# Fitting a minibinder to a hemerythrin-like protein

How can a small protein grip a surface crowded with charges? Water already serves charged side chains well, so a binder must offer them suitable partners while covering the oily patches between them. Our target, a hemerythrin-like domain-containing protein from Actinomycetota, poses this problem on a mostly helical surface.

Target sequence: MKASEILKKEHRVIERLIGLLRKAVKDMEQGKEVNMEVFVRCGSFITAYSDQKHHGKEEQIFFELMEDYGFDKNEAPLKDFLEEHDQARAYTIELRKAAFQMQDDHIKKPEELIAQAHQYIDLLEHHIHNEDENLFPLADSKFSDETQKKLLKQFKEFDDNFPEEPLLKKLDDLEKMV

Starting binder, 77 residues: MSRRARLRRRQARLRRRIERLLARIDRTKSRSEWLELKIELAEASAAEWTVSREFNNYQPFPDFDAIDAKGEALARQ

Modelled complex:
Amino acid sequence: MKASEILKKEHRVIERLIGLLRKAVKDMEQGKEVNMEVFVRCGSFITAYSDQKHHGKEEQIFFELMEDYGFDKNEAPLKDFLEEHDQARAYTIELRKAAFQMQDDHIKKPEELIAQAHQYIDLLEHHIHNEDENLFPLADSKFSDETQKKLLKQFKEFDDNFPEEPLLKKLDDLEKMV
Amino acid sequence: MSRRARLRRRQARLRRRIERLLARIDRTKSRSEWLELKIELAEASAAEWTVSREFNNYQPFPDFDAIDAKGEALARQ
């Protein structure tokens, strides 16, 4: 078992969330009524699952051990992926802000929410694809068997602090609302 | 001052700001203030994460689910 297989499995979960965002945004663009709670809950899921759990493992463990193999966080490709993590968090903040404003404001301005959702979706789809197809195979081609065992052990210890099952339940419930 | 020293000072300032924002969120009785503080907290937390990357001494994000629950309680008052 390679550590990248765990990260790719998590990518499939993030893609489920992206699909929900895309459908909700499409419905809004078509003039359908969409419950703003969908966007609020998507934002909460992104923060807990994608930003903290998934990107946390990548930055704190996976990318850290890649530096033992000639990669540098201040140079391509790691620098670019880290910048995308930062941009994703920025889009998440703006998405959540727009969703809460839509819930509270008398004057509804859906264009900001739609724009922020599209920016997040586009960034994450490209980011995930590049990790799956380019970065992870490159890292795996260099990692020793010992490094893979270390990665898996550290991932397990990390994940004990961020259990997946409650988050997947929230995603299941969210899928019923869209 | 060196770049690393400037980043460490910035990290300390962001961590103190996060603590103060959390305390204000805990005390507030106003949903509009809660929303403003929550946004500021999210921004400060993201900035703190990026600085902490330089030292590989990340902190968990604040418990935004608990903060959201407080906002729901304020809406009911």
């Amino acid at each position: 078992m390679k550590a990248s297989e765990i990260l790719k499995k998590e990518h499939r979960v993030i893609e489920r969330l992206i699909g929900l965002l895309r459908k909700a945004v499409k419905d809004m663009e078509q003039g359908k009524e969409v419950n703003m709670e969908v966007f609020v809950r998507c934002g909460s899921f992104i923060t807990a699952y994608s930003d903290q759990k998934h990107h946390g493992k990548e930055e704190q463990i996976f990318f850290e051990l890649m530096e033992d193999y000639g990669f540098d966080k201040n140079e391509a490709p790691l620098k670019d992926f880290l910048e995308e993590h930062d941009q994703a968090r920025a889009y998440t903040i703006e998405l959540r802000k727009a969703a809460f404003q839509m819930q509270d404001d008398h004057i509804k301005k859906p264009e900001e929410l739609i724009a922020q959702a599209h920016q997040y979706i586009d960034l994450l789809e490209h980011h995930i694809h590049n990790e799956d197809e380019n970065l992870f195979p490159l890292a795996d081609s260099k990692f020793s068997d010992e490094t893979q065992k270390k990665l898996l052990k550290q991932f397990k210890e990390f994940d004990d602090n961020f259990p997946e099952e409650p988050l997947l339940k929230k995603l299941d419930d969210l899928e019923k609302m869209v | 001052m060196s770049r690393r020293a400037r980043l460490r000072r910035r990290q300390a300032r962001l961590r103190r700001r996060i603590e103060r924002l959390l305390a204000r969120i805990d005390r507030t009785k106003s949903r509009s203030e809660w929303l403003e503080l929550k946004i500021e907290l999210a921004e400060a937390s993201a900035a703190e994460w990026t600085v902490s990357r330089e030292f590989n001494n990340y902190q968990p994000f604040p418990d935004f689910d608990a903060i959201d629950a407080k906002g729901e309680a304020l809406a009911r008052q």

Every structure and binding change here is computed, and none is confirmed by measurement. Each round mutates the parent, the best binder so far, and only mutations that improve on it are carried forward.

## Round 1: lysine 38 to proline, isoleucine 39 to valine

In the binder's second helix, Lys38 rests on target Phe100 near the like-charged Arg96, and Ile39 lies against target Lys97. Which direction does binding move?

Prediction: Sharply downward. No reliable bound arrangement emerges. Proline probably disturbs the helix and valine offers less surface, but their effects cannot be separated.

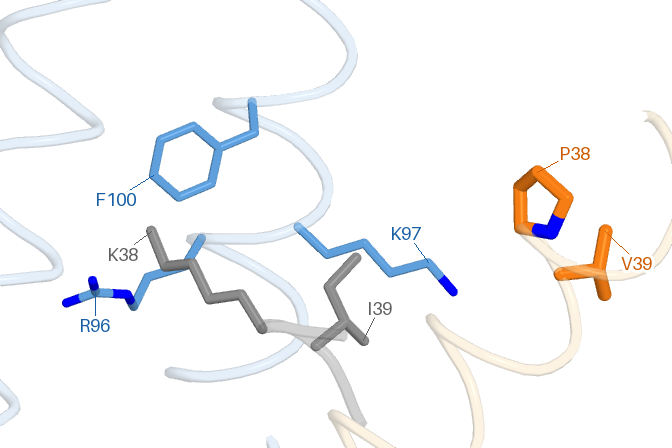
Pro38 and Val39 overlaid on the parent's pose near target Arg96, Lys97 and Phe100, with old side chains gray, new ones orange and target residues blue. These views use one predicted model apiece and draw its polar contacts as dashes; the text counts only contacts that most of the models share.

## Round 2: phenylalanine 61 to tyrosine

The binder's loop residue Phe61 touches target Thr47, Asp51 and Gln52, with a backbone hydrogen bond to Gln52. Should I expect tyrosine to boost binding?

Prediction: No, expect a steep decline. Tyr61 keeps only Thr47, and the binder shifts, losing its salt bridge to target Arg96. The site may fit phenylalanine too closely to accept an added hydroxyl.

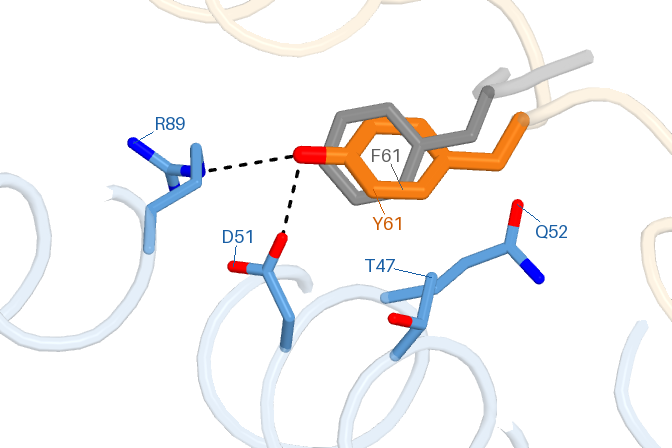
Phenylalanine 61 to tyrosine, with target Thr47, Asp51, Gln52 and Arg89.

## Round 3: tryptophan 49 to arginine

Trp49, in the binder's second helix, covers target Gly56, Glu59 and Arg89 and hydrogen-bonds to Glu59. Does arginine reduce affinity?

Prediction: Yes, affinity seems to fall greatly, with no convincing complex. Arginine could pair with Glu59, but probably cannot replace a broad ring lying over glycine, and Arg89 may repel it.

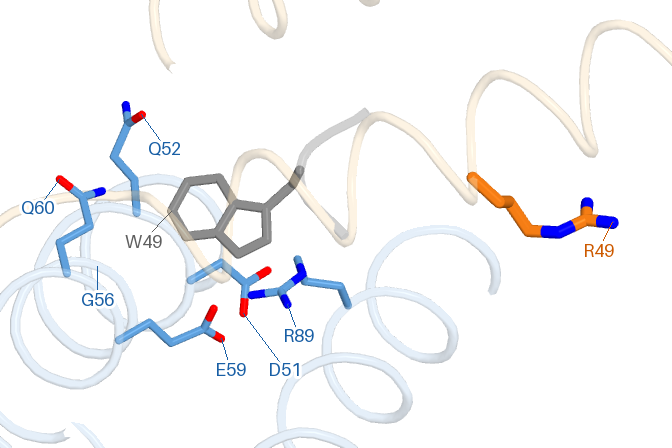
Arg49 overlaid on the parent's pose near target Gly56, Glu59 and Arg89.

## Round 4: threonine 50 to aspartate, aspartate 68 to serine

Binder Thr50 hydrogen-bonds to target Asp86. In the third helix, Asp68 bonds to target Ser44 and forms a salt bridge with Arg96. What happens to complex formation?

Prediction: It is strongly disfavoured. The binder moves, leaving Asp50 grazing target Arg89 and Ser68 bonded to target Glu37. Losing either set of original polar partners could be responsible.

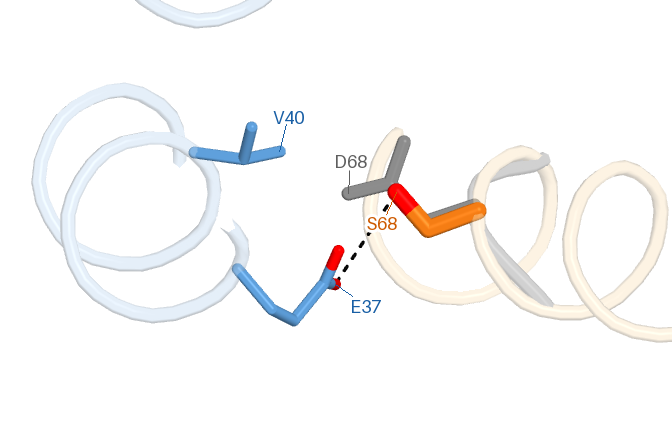
Aspartate 68 to serine near target Glu37 and Val40, with the parent overlaid on the new pose.

## Round 5: asparagine 56 to glutamine, proline 60 to aspartate

In the binder's loop, Asn56 brushes target Gln60 and Glu64, while Pro60 skims Gln52. Which way does binding go?

Prediction: Downward. Gln56 hydrogen-bonds to Glu64, but Asp60 finds no lasting partner, and the shifted binder loses its bond to target Asp86. Removing proline may loosen the loop, though neither mutation is tested alone.

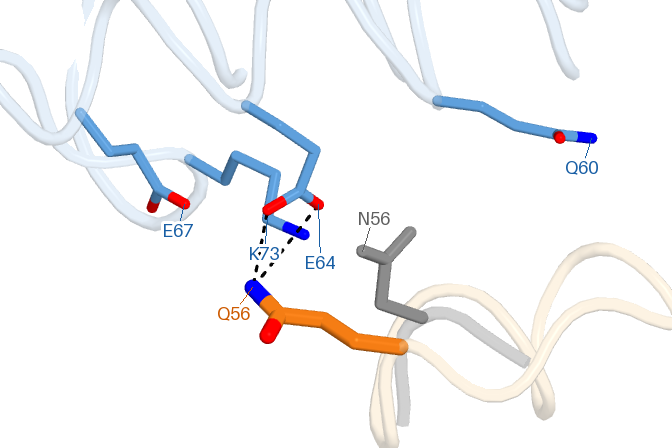
Asparagine 56 to glutamine, with target Gln60, Glu64, Glu67 and Lys73.

## Round 6: aspartate 65 to tyrosine

Asp65, in the binder's third helix, forms a salt bridge with target Lys170. Should I expect a boost from tyrosine?

Prediction: No, expect a large drop. The model finds no dependable docking. A bulky neutral ring gives up the charge pair, which probably helps position this helix.

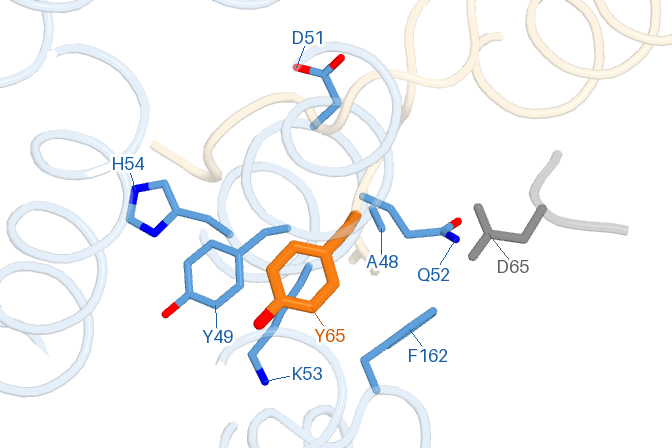
Tyr65 overlaid on the parent's pose near target Ala48, Tyr49 and Gln52.

## Round 7: alanine 42 to glutamine

Ala42, in the binder's second helix, sits against target Ile93. Does glutamine reduce affinity?

Prediction: No, affinity seems to increase, and this design becomes the parent. Gln42 still meets Ile93, while binder Arg53 gains a backbone hydrogen bond with target Lys73. The longer side chain may fill the space better, although the contacts explain little.

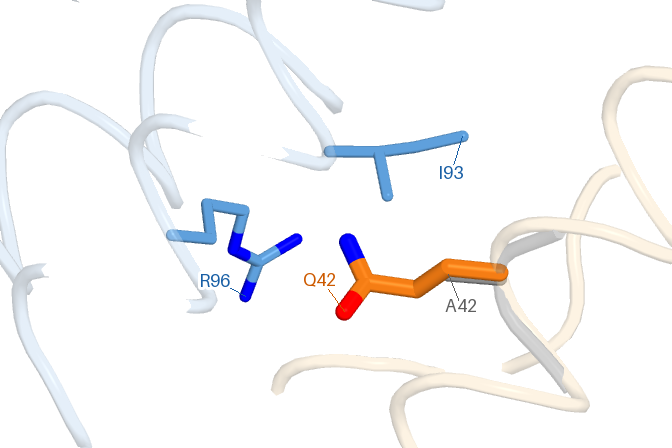
Alanine 42 to glutamine, with target Ile93 and Arg96.

## Round 8: isoleucine 39 to glutamate, glutamate 43 to lysine

Binder Ile39 leans on target Lys97, and Glu43 touches target Ile93 near the like-charged Glu94. How does complex formation respond?

Prediction: It is heavily disfavoured, with no trustworthy placement. Both new charges look complementary on paper, but they may not repay the lost packing, particularly isoleucine's against the hydrocarbon stem of Lys97.

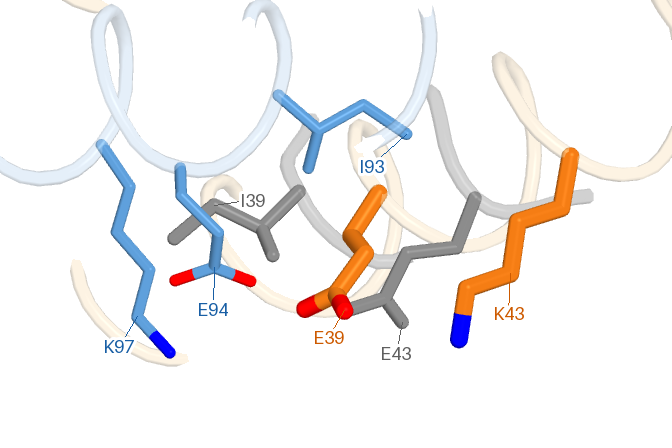
Isoleucine 39 to glutamate and glutamate 43 to lysine, with target Ile93, Glu94 and Lys97.

## Round 9: threonine 50 to lysine

Thr50, in the binder's second helix, hydrogen-bonds to target Asp86. Which direction does lysine move binding?

Prediction: Far downward. The binder shifts, and Lys50 holds no consistent contact despite the target's acid. Aspartate here also accompanies a decline, so a small, neutral side chain may suit this spot better than either charge.

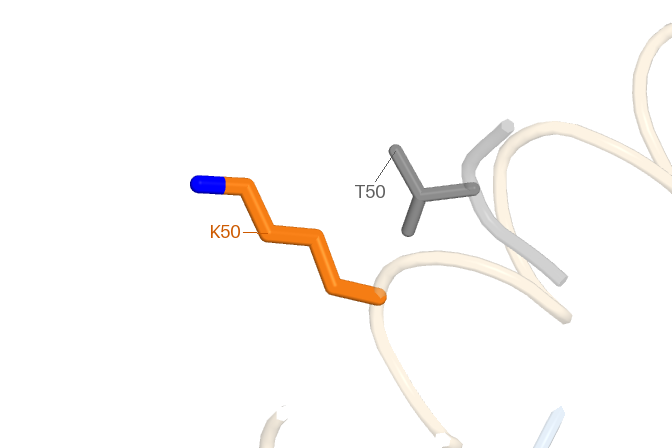
Threonine 50 to lysine, with the parent overlaid on the new pose and no target residue close enough to draw.

## Round 10: tyrosine 58 to histidine, phenylalanine 61 to asparagine

In the binder's loop, Tyr58 bonds to target Glu59 and touches Gln60, while Phe61 covers target Thr47, Asp51 and Gln52. Should I expect stronger binding?

Prediction: No, expect much weaker binding, without a credible complex. Both replacements are smaller and more polar, so lost ring packing is a plausible shared cause.

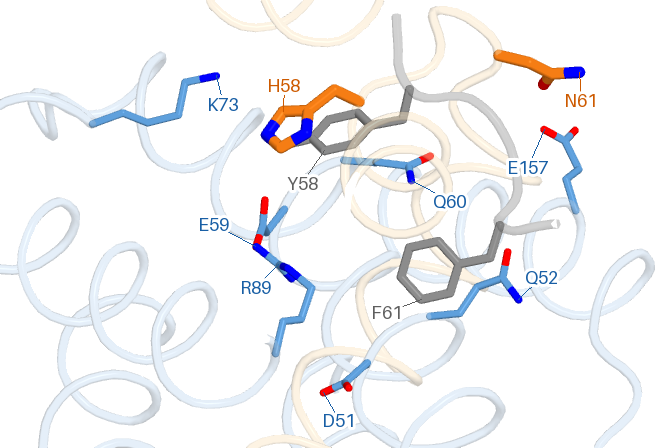
His58 and Asn61 overlaid on the parent's pose near target Asp51, Gln52, Glu59 and Gln60.

## Round 11: leucine 35 to glutamine, glutamine 42 to alanine

Along the binder's second helix, Leu35 meets target Phe100 and Gln42 meets target Ile93. Does this pair reduce affinity?

Prediction: Yes, affinity seems to collapse, and no clear binding mode remains. This variant differs from the starting binder, which does dock, only by Gln35. A polar amide is probably a poor partner for Phe100.

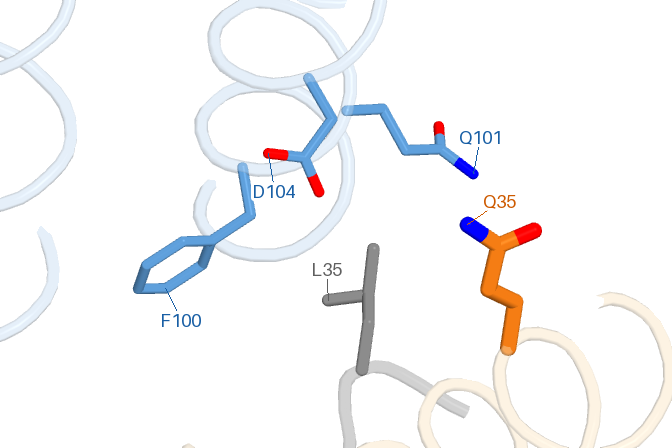
Gln35 overlaid on the parent's pose near target Phe100, Gln101 and Asp104.

## Round 12: tryptophan 34 to methionine, phenylalanine 61 to tyrosine

Binder Trp34 lies on target Phe100, and Phe61 lies on target Thr47, Asp51 and Gln52. What is the outcome for complex formation?

Prediction: It is strongly disfavoured, and the binder's position is uncertain. Tyr61 alone causes a large modelled decline in round 2, so we learn little about methionine.

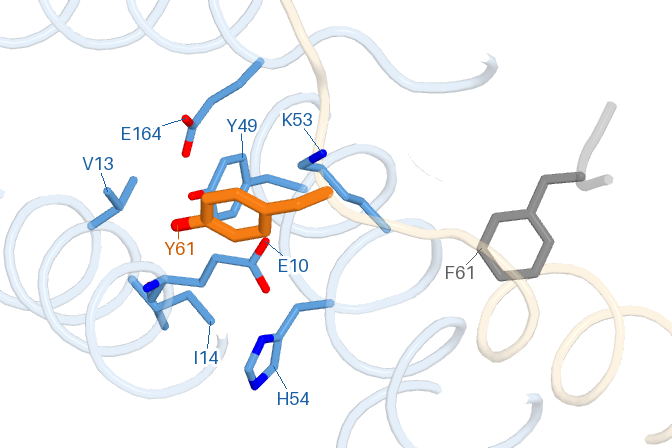
Tyr61 overlaid on the parent's pose near target Tyr49, Lys53 and His54.

## Round 13: leucine 35 to phenylalanine, aspartate 65 to glutamate

Binder Leu35 contacts target Phe100, while Asp65 bonds to target Ser44 and pairs with Lys170. Which way does binding move?

Prediction: Upward, and both mutations join the parent. Phe35 spans target Lys97 and Phe100, and Glu65 keeps the salt bridge while reaching target Ala48. Binder Gln42 gains hydrogen bonds to target Thr47 and Arg96, and Arg31 settles on Phe100 as Trp34 and Lys38 leave it. Both mutations preserve their chemistry while adding reach, which may explain their joint gain.

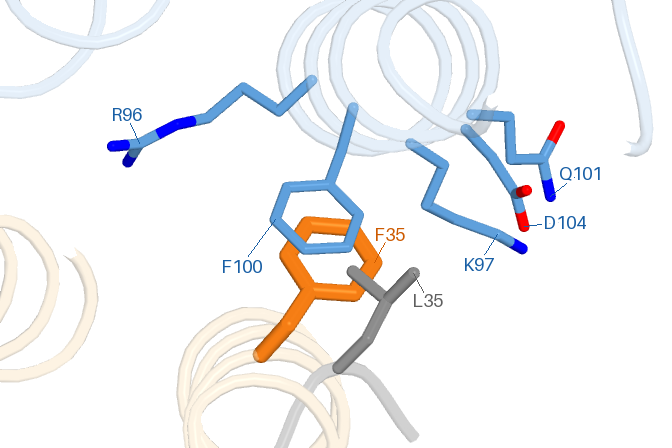
Leucine 35 to phenylalanine, with target Lys97, Phe100 and their neighbours.

## Round 14: lysine 38 to serine

Binder Lys38 now merely sits near the like-charged target Arg96. Should I expect serine to boost binding?

Prediction: No, expect a severe decline, with no reliable docking. The contacts do not explain this. Serine, like proline, supports helices less well than lysine, so the cost may lie within the binder.

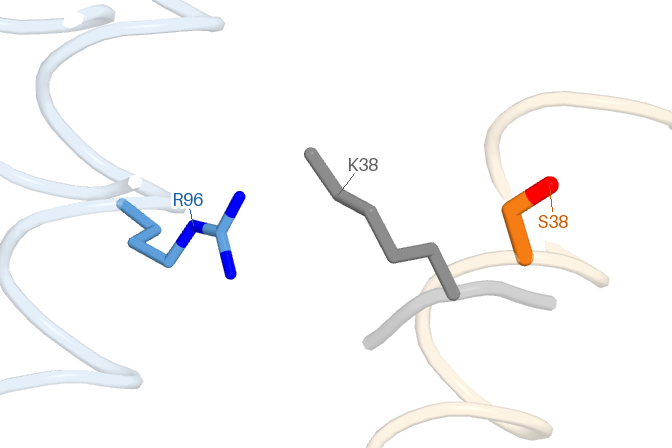
Ser38 overlaid on the parent's pose near target Arg96.

## Round 15: arginine 31 to leucine, aspartate 68 to tyrosine

Binder Arg31 rests on target Phe100, and Asp68 links target Ser44 and Arg96. Do these mutations reduce affinity?

Prediction: Yes, affinity seems to drop substantially. Leu31 makes no stable contact. Tyr68 touches both old partners and hydrogen-bonds to Arg96, but cannot form a salt bridge. Serine in round 4 also removes this charge, suggesting that it matters, though both rounds include a second mutation.

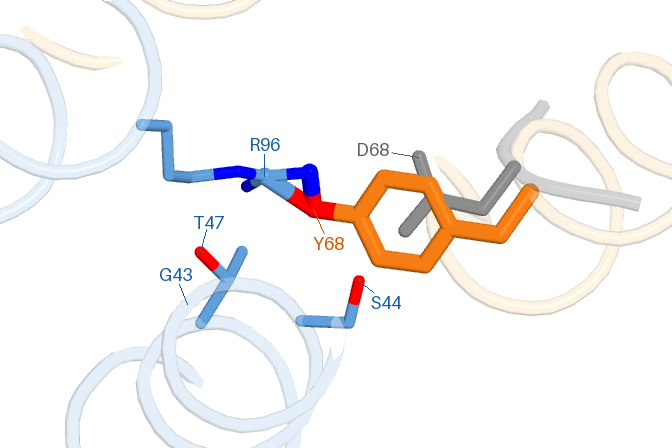
Aspartate 68 to tyrosine, with target Ser44, Thr47 and Arg96.

## Round 16: glutamate 72 to methionine, alanine 75 to leucine

Late in the binder's third helix, neither Glu72 nor Ala75 holds a steady target contact. How does complex formation fare?

Prediction: It is essentially unaffected, so the parent stays. Met72 reaches target Glu37, Phe100 and Gln103, and Leu75 touches Gln103. However, binder Gln42 loses both hydrogen bonds, so gains and losses may cancel.

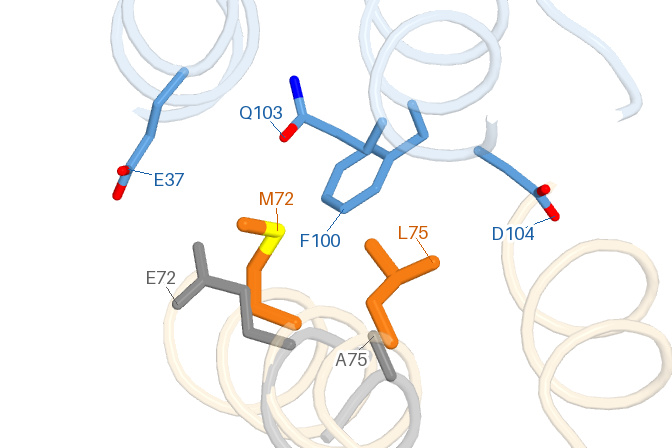
Met72 and Leu75 near target Glu37, Phe100 and Gln103, with the parent overlaid on the new pose.

## Round 17: alanine 75 to leucine

Binder Ala75 has no regular partner on the target. Which direction does binding move with leucine alone?

Prediction: Nowhere; it stays about flat, and the parent is retained. Leu75 also stays clear of the target, so its extra hydrophobic surface probably goes unused.

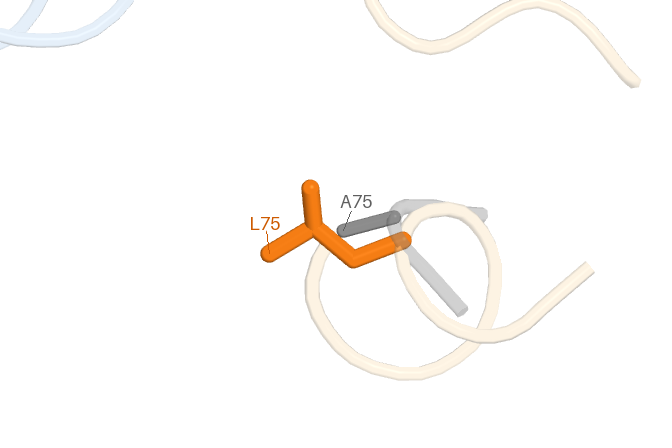
Alanine 75 to leucine, with no target residue close enough to draw.

## What this target wants

The best design comes from round 13 and combines alanine 42 to glutamine, leucine 35 to phenylalanine and aspartate 65 to glutamate. Its interface is modelled with confidence, and its predicted binding is far better than the starting binder's.

Final binder: MSRRARLRRRQARLRRRIERLLARIDRTKSRSEWFELKIELQEASAAEWTVSREFNNYQPFPDFEAIDAKGEALARQ

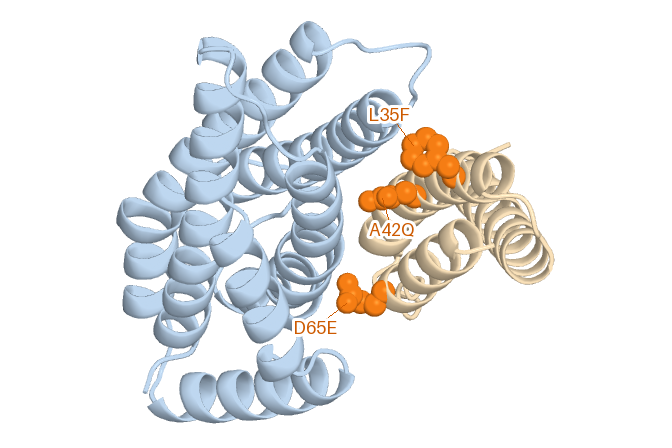
The final complex, with the target pale blue, the binder pale orange and side chains that differ from the start as orange spheres.

The predictions favour hydrophobic packing along the binder's second helix, with Phe35 on target Phe100 and Lys97, and Ile39 on Lys97. Gln42 combines packing on target Ile93 with hydrogen bonds to Thr47 and Arg96. They also favour two particular rings: Trp49 over target Gly56 and its neighbours, and Phe61 against target Gln52, Gly56 and Phe162.

The favoured charges are acids at binder positions 65 and 68, facing target Lys170 and Arg96. Binder Arg53, never mutated here, bridges target Glu59 and Asp86 in the model.

The predictions argue against a polar residue at binder position 35, serine or proline at 38, arginine at 49, charge at 50 and even an added hydroxyl at 61. Extra bulk at 72 and 75 brings no computed gain. Overall, they favour modest extensions of existing contacts over trading packing for a promising charge pair.